Designing a minibinder for a Clostridium transcriptional repressor

The target is a transcriptional repressor from Clostridium, possibly just one domain of it.

Target sequence: MNFDGFLKSKELKVTKGRIAILKVLYEADRSLSVENILEECKKFGVDINLSTVYRGVEAFEEKGIIDKFSLNDGRFSYRIKGDEHKHLLQCSVCHKEIEVPCPMKQIEELVQSETGFTLTEHNLIMKGVCEECKRHK

Starting binder: SDFSDFSIELTVKVDGNADPDKVADVIIRYFSRLFRFVEIEVFYDEKTGQNVIIFRFQAYFDSPDILKALLELFSQ

Computed backbone of the complex, before any changes:
Amino acid sequence: MNFDGFLKSKELKVTKGRIAILKVLYEADRSLSVENILEECKKFGVDINLSTVYRGVEAFEEKGIIDKFSLNDGRFSYRIKGDEHKHLLQCSVCHKEIEVPCPMKQIEELVQSETGFTLTEHNLIMKGVCEECKRHK
Amino acid sequence: SDFSDFSIELTVKVDGNADPDKVADVIIRYFSRLFRFVEIEVFYDEKTGQNVIIFRFQAYFDSPDILKALLELFSQ
Repeated sequence: MNFDGFLKSKELKVTKGRIAILKVLYEADRSLSVENILEECKKFGVDINLSTVYRGVEAFEEKGIIDKFSLNDGRFSYRIKGDEHKHLLQCSVCHKEIEVPCPMKQIEELVQSETGFTLTEHNLIMKGVCEECKRHK
Repeated sequence: SDFSDFSIELTVKVDGNADPDKVADVIIRYFSRLFRFVEIEVFYDEKTGQNVIIFRFQAYFDSPDILKALLELFSQ
């Protein structure tokens, strides 16, 4: 994804810190606290502090880029609003993985339309035995 | 068949005032053409104020081309 262009399209100043925060959030498959975001940014080699992460996620929330969730202990976590991602099908024997499209948009729409309730998070794990491993049994 | 013994574990979260049984019925039906429902766990996460629903499904053993059918279902 072109994060520089994305930030400009949202009328946000382009900084290395904001790019790193977006990369972390787009690659995550769950909501993250600011401490989680900081830790992941440092793994990319970006020199960033906690106050910069707070300001970054606040700016992204104001622009409708991310959702903010209240945790029971008074902290917050964040994720990309309405993101799509792919899931992995893993062989139970050799652990080889195949990328599979995410069905959760369809499922979320069905749940909303039939029950009126909204899903907030999901995790999908798919496993099987690949043809190569099946042949060696 | 490309894969056999397909299993799915799906975890979803929904607001604490939602009816988890109604939500679960919709999700089970979505998978039912290709997957047998095995079990469900429902609990309330006090830290987030959400119901957490964990589903386990198993693909029908004698369904040829189950991976292809799965990819077609998921790509709609």

All structures here are computed, and each change in binding reflects a model's assessment of the predicted interface rather than a measurement.

1. Q: What happens when the starting binder, our first reference, gets D to L at position 19 and I to W at position 27? A: Computed binding goes down sharply. Loop position 19 keeps touching the target's F117. In the first helix, W27 retains isoleucine's contacts with target I107 and V111 and adds M104 and L119, but binder F74 loses a backbone hydrogen bond to target Q106. The bulky ring may disturb the fit.

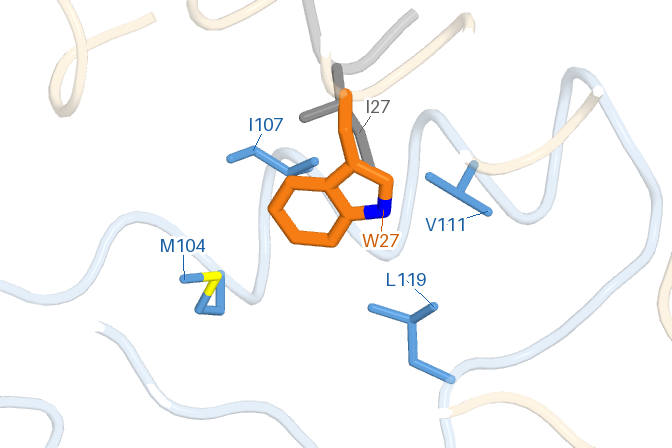
I to W at position 27, with the old side chain gray, the new one orange, and target M104, I107, V111 and L119 blue. Dashes in these pictures mark polar contacts in a single prediction; the text counts only contacts that most of the models share.

2. Q: How about F to D at position 3 and D to F at position 5? A: The variant comes out behind in the prediction. Binder F3 nestles among target L89, C91, I98 and residues 128 to 130, a largely nonpolar patch that aspartate mostly abandons. Position 5 only grazes the target either way, and neighboring backbone hydrogen bonds disappear, suggesting that F3 anchors this loop.

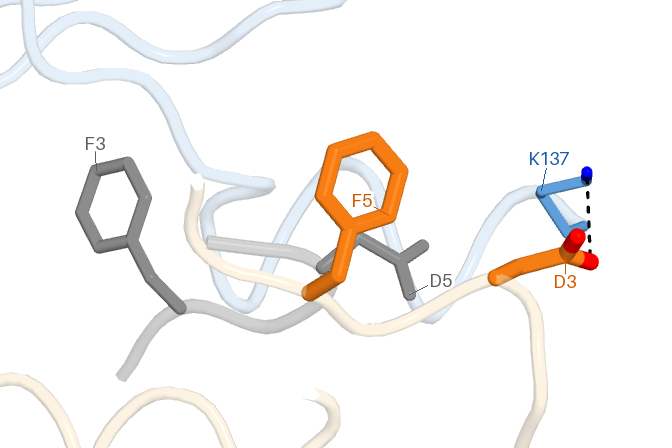
F to D at position 3 and D to F at position 5, shown with target K137.

3. Q: What follows from R to K at position 29 and F to L at position 74? A: The modelled interface deteriorates badly. Lysine keeps the charge but loses R29's salt bridge to target E114. In the second helix, F74 covers target V100, P101, P103 and M126, while the smaller leucine retains only P103. Either loss could be responsible.

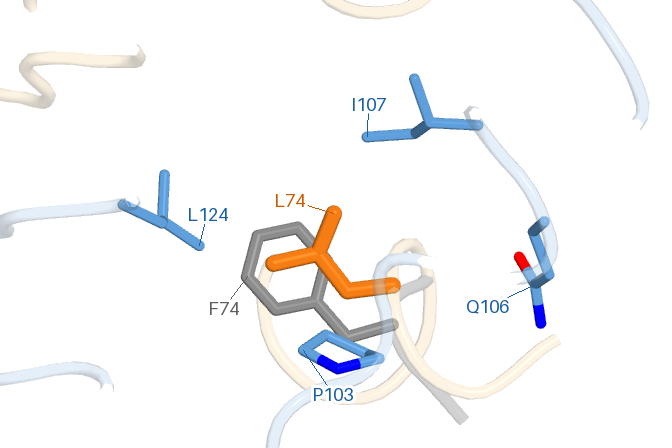
F to L at position 74, beside target P103, Q106, I107 and L124.

4. Q: And F to H at position 6 with L to I at position 10? A: This pair falls far behind in the prediction. The more polar histidine gives up F6's contact with target L89. In the first strand, isoleucine still meets target M104 and L124, though its branching differs from leucine's. Farther away, binder F74 slips off target V100.

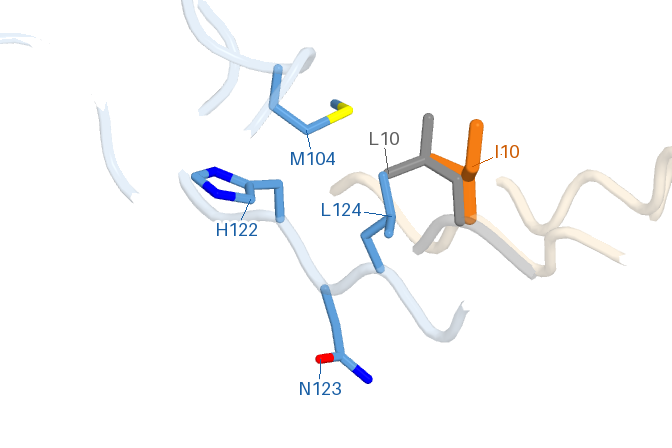
L to I at position 10, among target M104, H122, N123 and L124.

5. Q: What do L to W at position 10 and K to L at position 13 do? A: Computed binding goes down. W10 keeps target L124 but trades M104 for I107 and H122. L13 preserves the backbone hydrogen bonds to target T120 and E121 but cannot form lysine's salt bridge with E121. Altered packing and the missing charge may both matter.

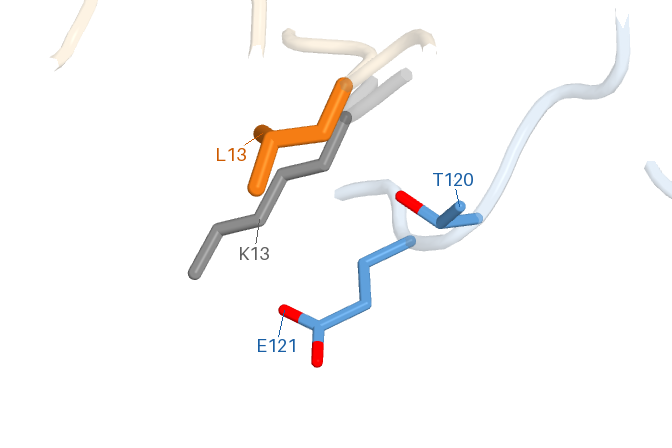
K to L at position 13, next to target T120 and E121.

6. Q: Where do V to I at position 23 and F to R at position 31 lead? A: The prediction is about level, so the reference stays. Like valine, I23 rests against target V111 and F117. Arginine drops F31's contact with target I107, and binder Y30 moves its hydrogen bond from target Q106 to E114. Gains and losses could be cancelling.

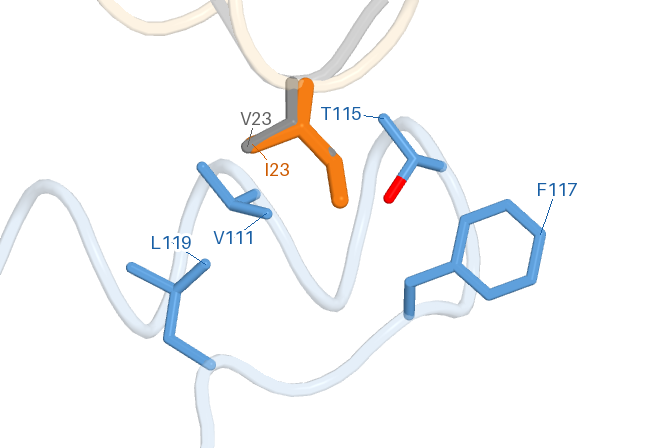
V to I at position 23, near target V111, T115, F117 and L119.

7. Q: What about N to G at position 17 and K to L at position 47, both in loops? A: Computed binding hardly moves, and neither is kept. Position 17 only brushes target F117 before and after. L47 reaches target S70 and F76, where lysine has no lasting partner, but the added contact brings no evident net benefit.

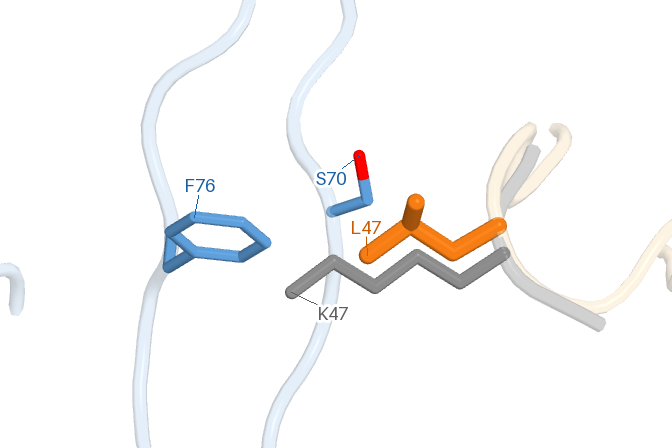
K to L at position 47, with target S70 and F76.

8. Q: How does the binder fare with L to N at position 10 and S to L at position 75? A: The modelled interface deteriorates steeply. N10 keeps target L124 but loses M104, and a polar amide probably suits these greasy neighbors poorly. L75 engages target P103 and Q106 more than serine does, while binder F74 loses target V100.

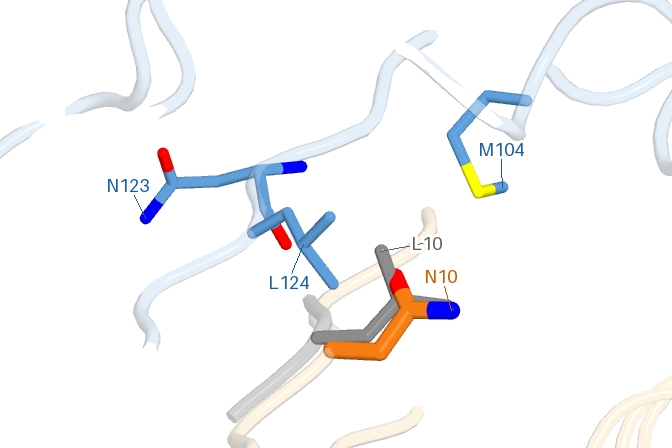
L to N at position 10, alongside target M104, N123 and L124.

9. Q: What comes of Y to W at position 30 and A to P at position 59? A: Computed binding goes up, making this the new reference. W30 lies against target P103, I107 and L110 as tyrosine does, without the hydrogen bond to Q106, and binder L70 picks up target V100. The broader ring may cover this nonpolar helix face better. Position 59 stays clear of the target, though proline could contribute indirectly.

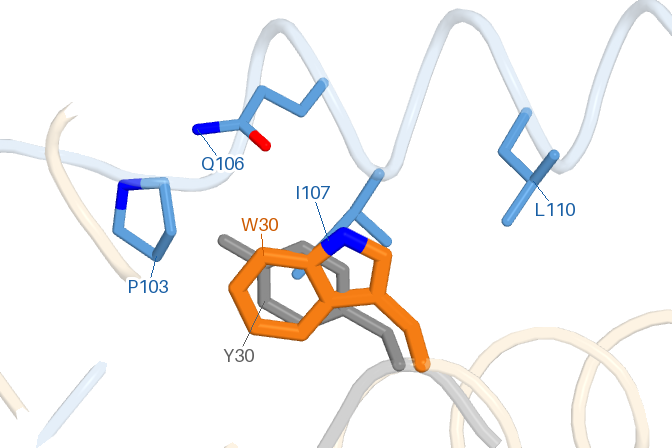
Y to W at position 30, against target P103, Q106, I107 and L110.

10. Q: Do K to E at position 22 and Q to K at position 50 change anything? A: The modelled interface holds steady, and the reference stands. E22 sits more closely against target T115 than lysine does, and K50 preserves glutamine's hydrogen bond to target T120. Neither new charge forms a salt bridge, which may explain the flat result.

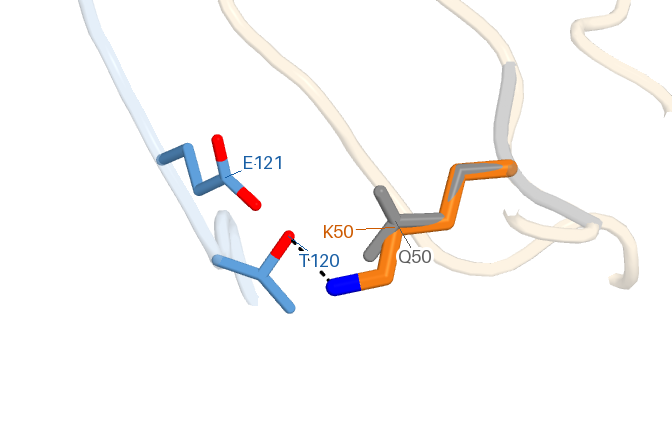
Q to K at position 50, near target T120 and E121.

11. Q: What if we combine F to I at position 6 with V to I at position 23? A: The variant comes out ahead in the prediction and becomes the reference. Both keep their nonpolar partners, target L89 for I6 and target V111 and F117 for I23. Elsewhere, binder L67 meets target I98, and binder Q76 gains a backbone hydrogen bond to target Q106. A snugger fit is plausible, but neither substitution is tested alone.

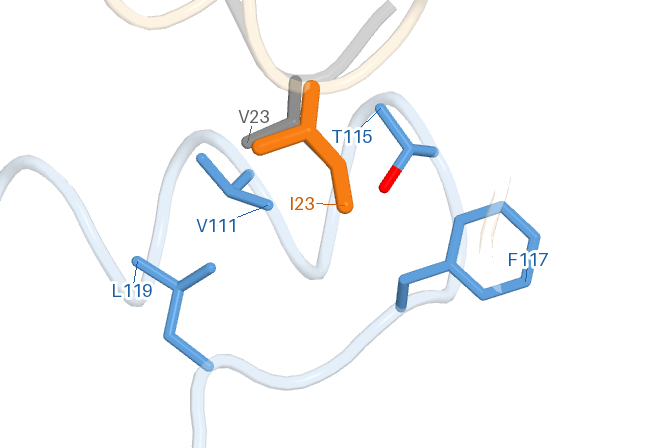
V to I at position 23, facing target V111, T115, F117 and L119.

12. Q: What is the effect of V to A at position 14 and S to R at position 75? A: Computed binding is essentially unchanged, so both are set aside. The shorter alanine loosens valine's hold on target L119, but binder I23 now reaches that residue, perhaps compensating. R75, like serine, only skims target P101 and Q106.

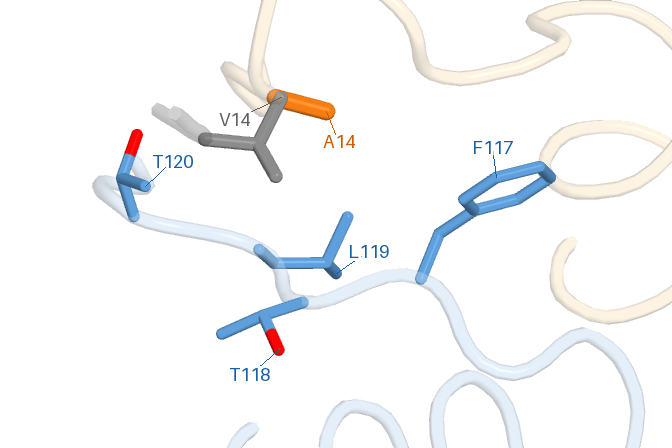
V to A at position 14, beside target F117, T118, L119 and T120.

13. Q: How do L to W at position 70 and Q to N at position 76 play out? A: Computed binding goes down a long way. W70 leaves leucine's partner, target V100, for P103 and M126, and binder F74 also loses V100. The shorter N76 gives up the hydrogen bond to target Q106. Tryptophan may be intruding on space that F74 needs.

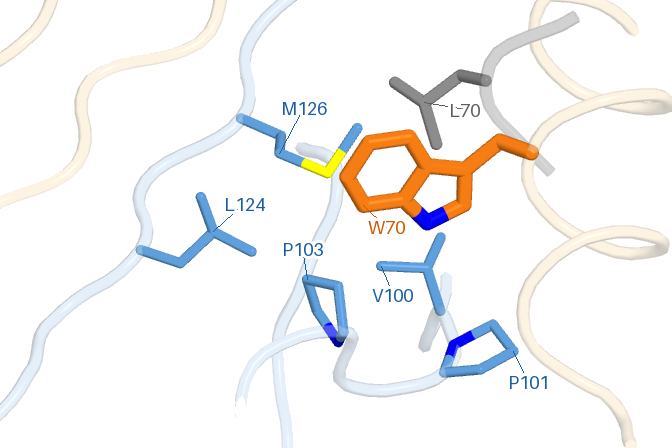
L to W at position 70, among target V100, P101, P103, L124 and M126.

14. Q: What about I to M at position 8, together with S to R at position 75? A: The variant roughly ties in the prediction and is not adopted. Flexible methionine keeps isoleucine's contact with target M126 and adds L124, while binder L70 shifts from target V100 to M126. R75 again stays at the fringe.

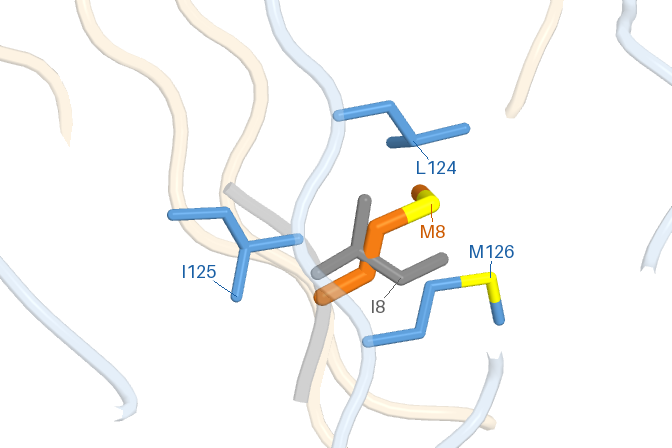
I to M at position 8, with target L124, I125 and M126.

15. Q: And D to N at position 2, paired with I to M at position 8? A: The modelled interface is much the same, leaving the reference in place. Asparagine removes a negative charge close to target E131 and keeps the backbone hydrogen bond to it. M8 again adds target L124. Any repulsion from D2 therefore seems minor.

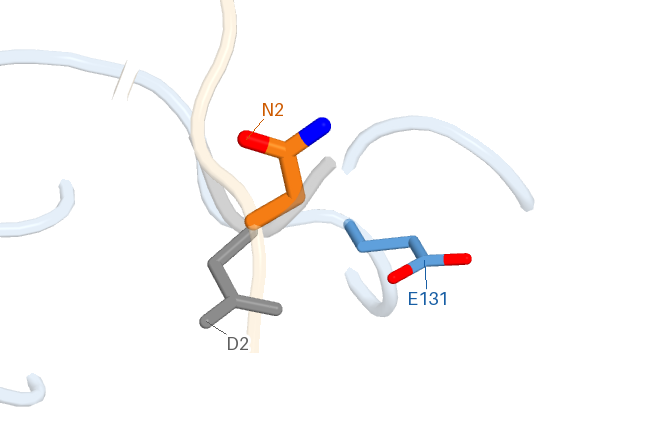
D to N at position 2, next to target E131.

16. Q: What happens with E to V at position 9 and T to A at position 11? A: Computed binding stays about where it is, and neither is retained. These strand positions keep their hydrogen bonds to target I125 and N123, respectively. The bonds run from backbone to backbone, which probably explains the tolerance for different side chains.

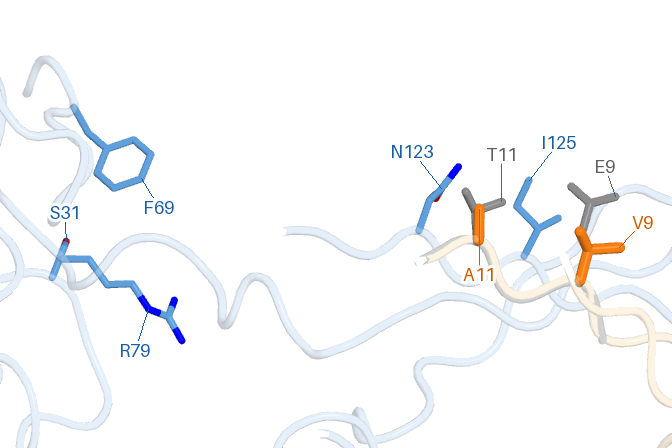
E to V at position 9 and T to A at position 11, with target S31, F69, R79, N123 and I125.

The best design overall is variant 11, which comes out ahead of the start with a confidently predicted interface. It carries F to I at position 6, V to I at position 23, Y to W at position 30 and A to P at position 59.

Final binder: SDFSDISIELTVKVDGNADPDKIADVIIRWFSRLFRFVEIEVFYDEKTGQNVIIFRFQPYFDSPDILKALLELFSQ

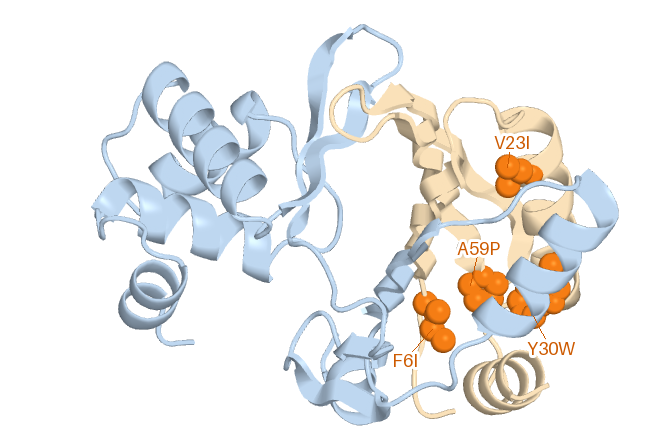
The final complex, with the target pale blue, the binder pale orange and the substituted side chains as orange spheres.

So what does this target want? The predictions favor a binder strand, positions 7 to 13, paired with target residues 120 to 127 and flanked by well-fitted nonpolar side chains. On the binder, that means aromatic F3 and aliphatic I6 near target L89, and L10 against target M104 and L124. It also means I23, I27 and the broad W30 along the target's helix, with L70 and F74 over target V100. Binder K13 and R29 supply positive partners for target E121 and E114, while positions 9, 11 and 75 look permissive.

Because substitutions come in pairs, individual blame is uncertain. Still, the predictions argue against polar residues at binder positions 3, 6 and 10, tryptophan at 10, 27 or 70, shrinking F74, and giving up the salt bridges.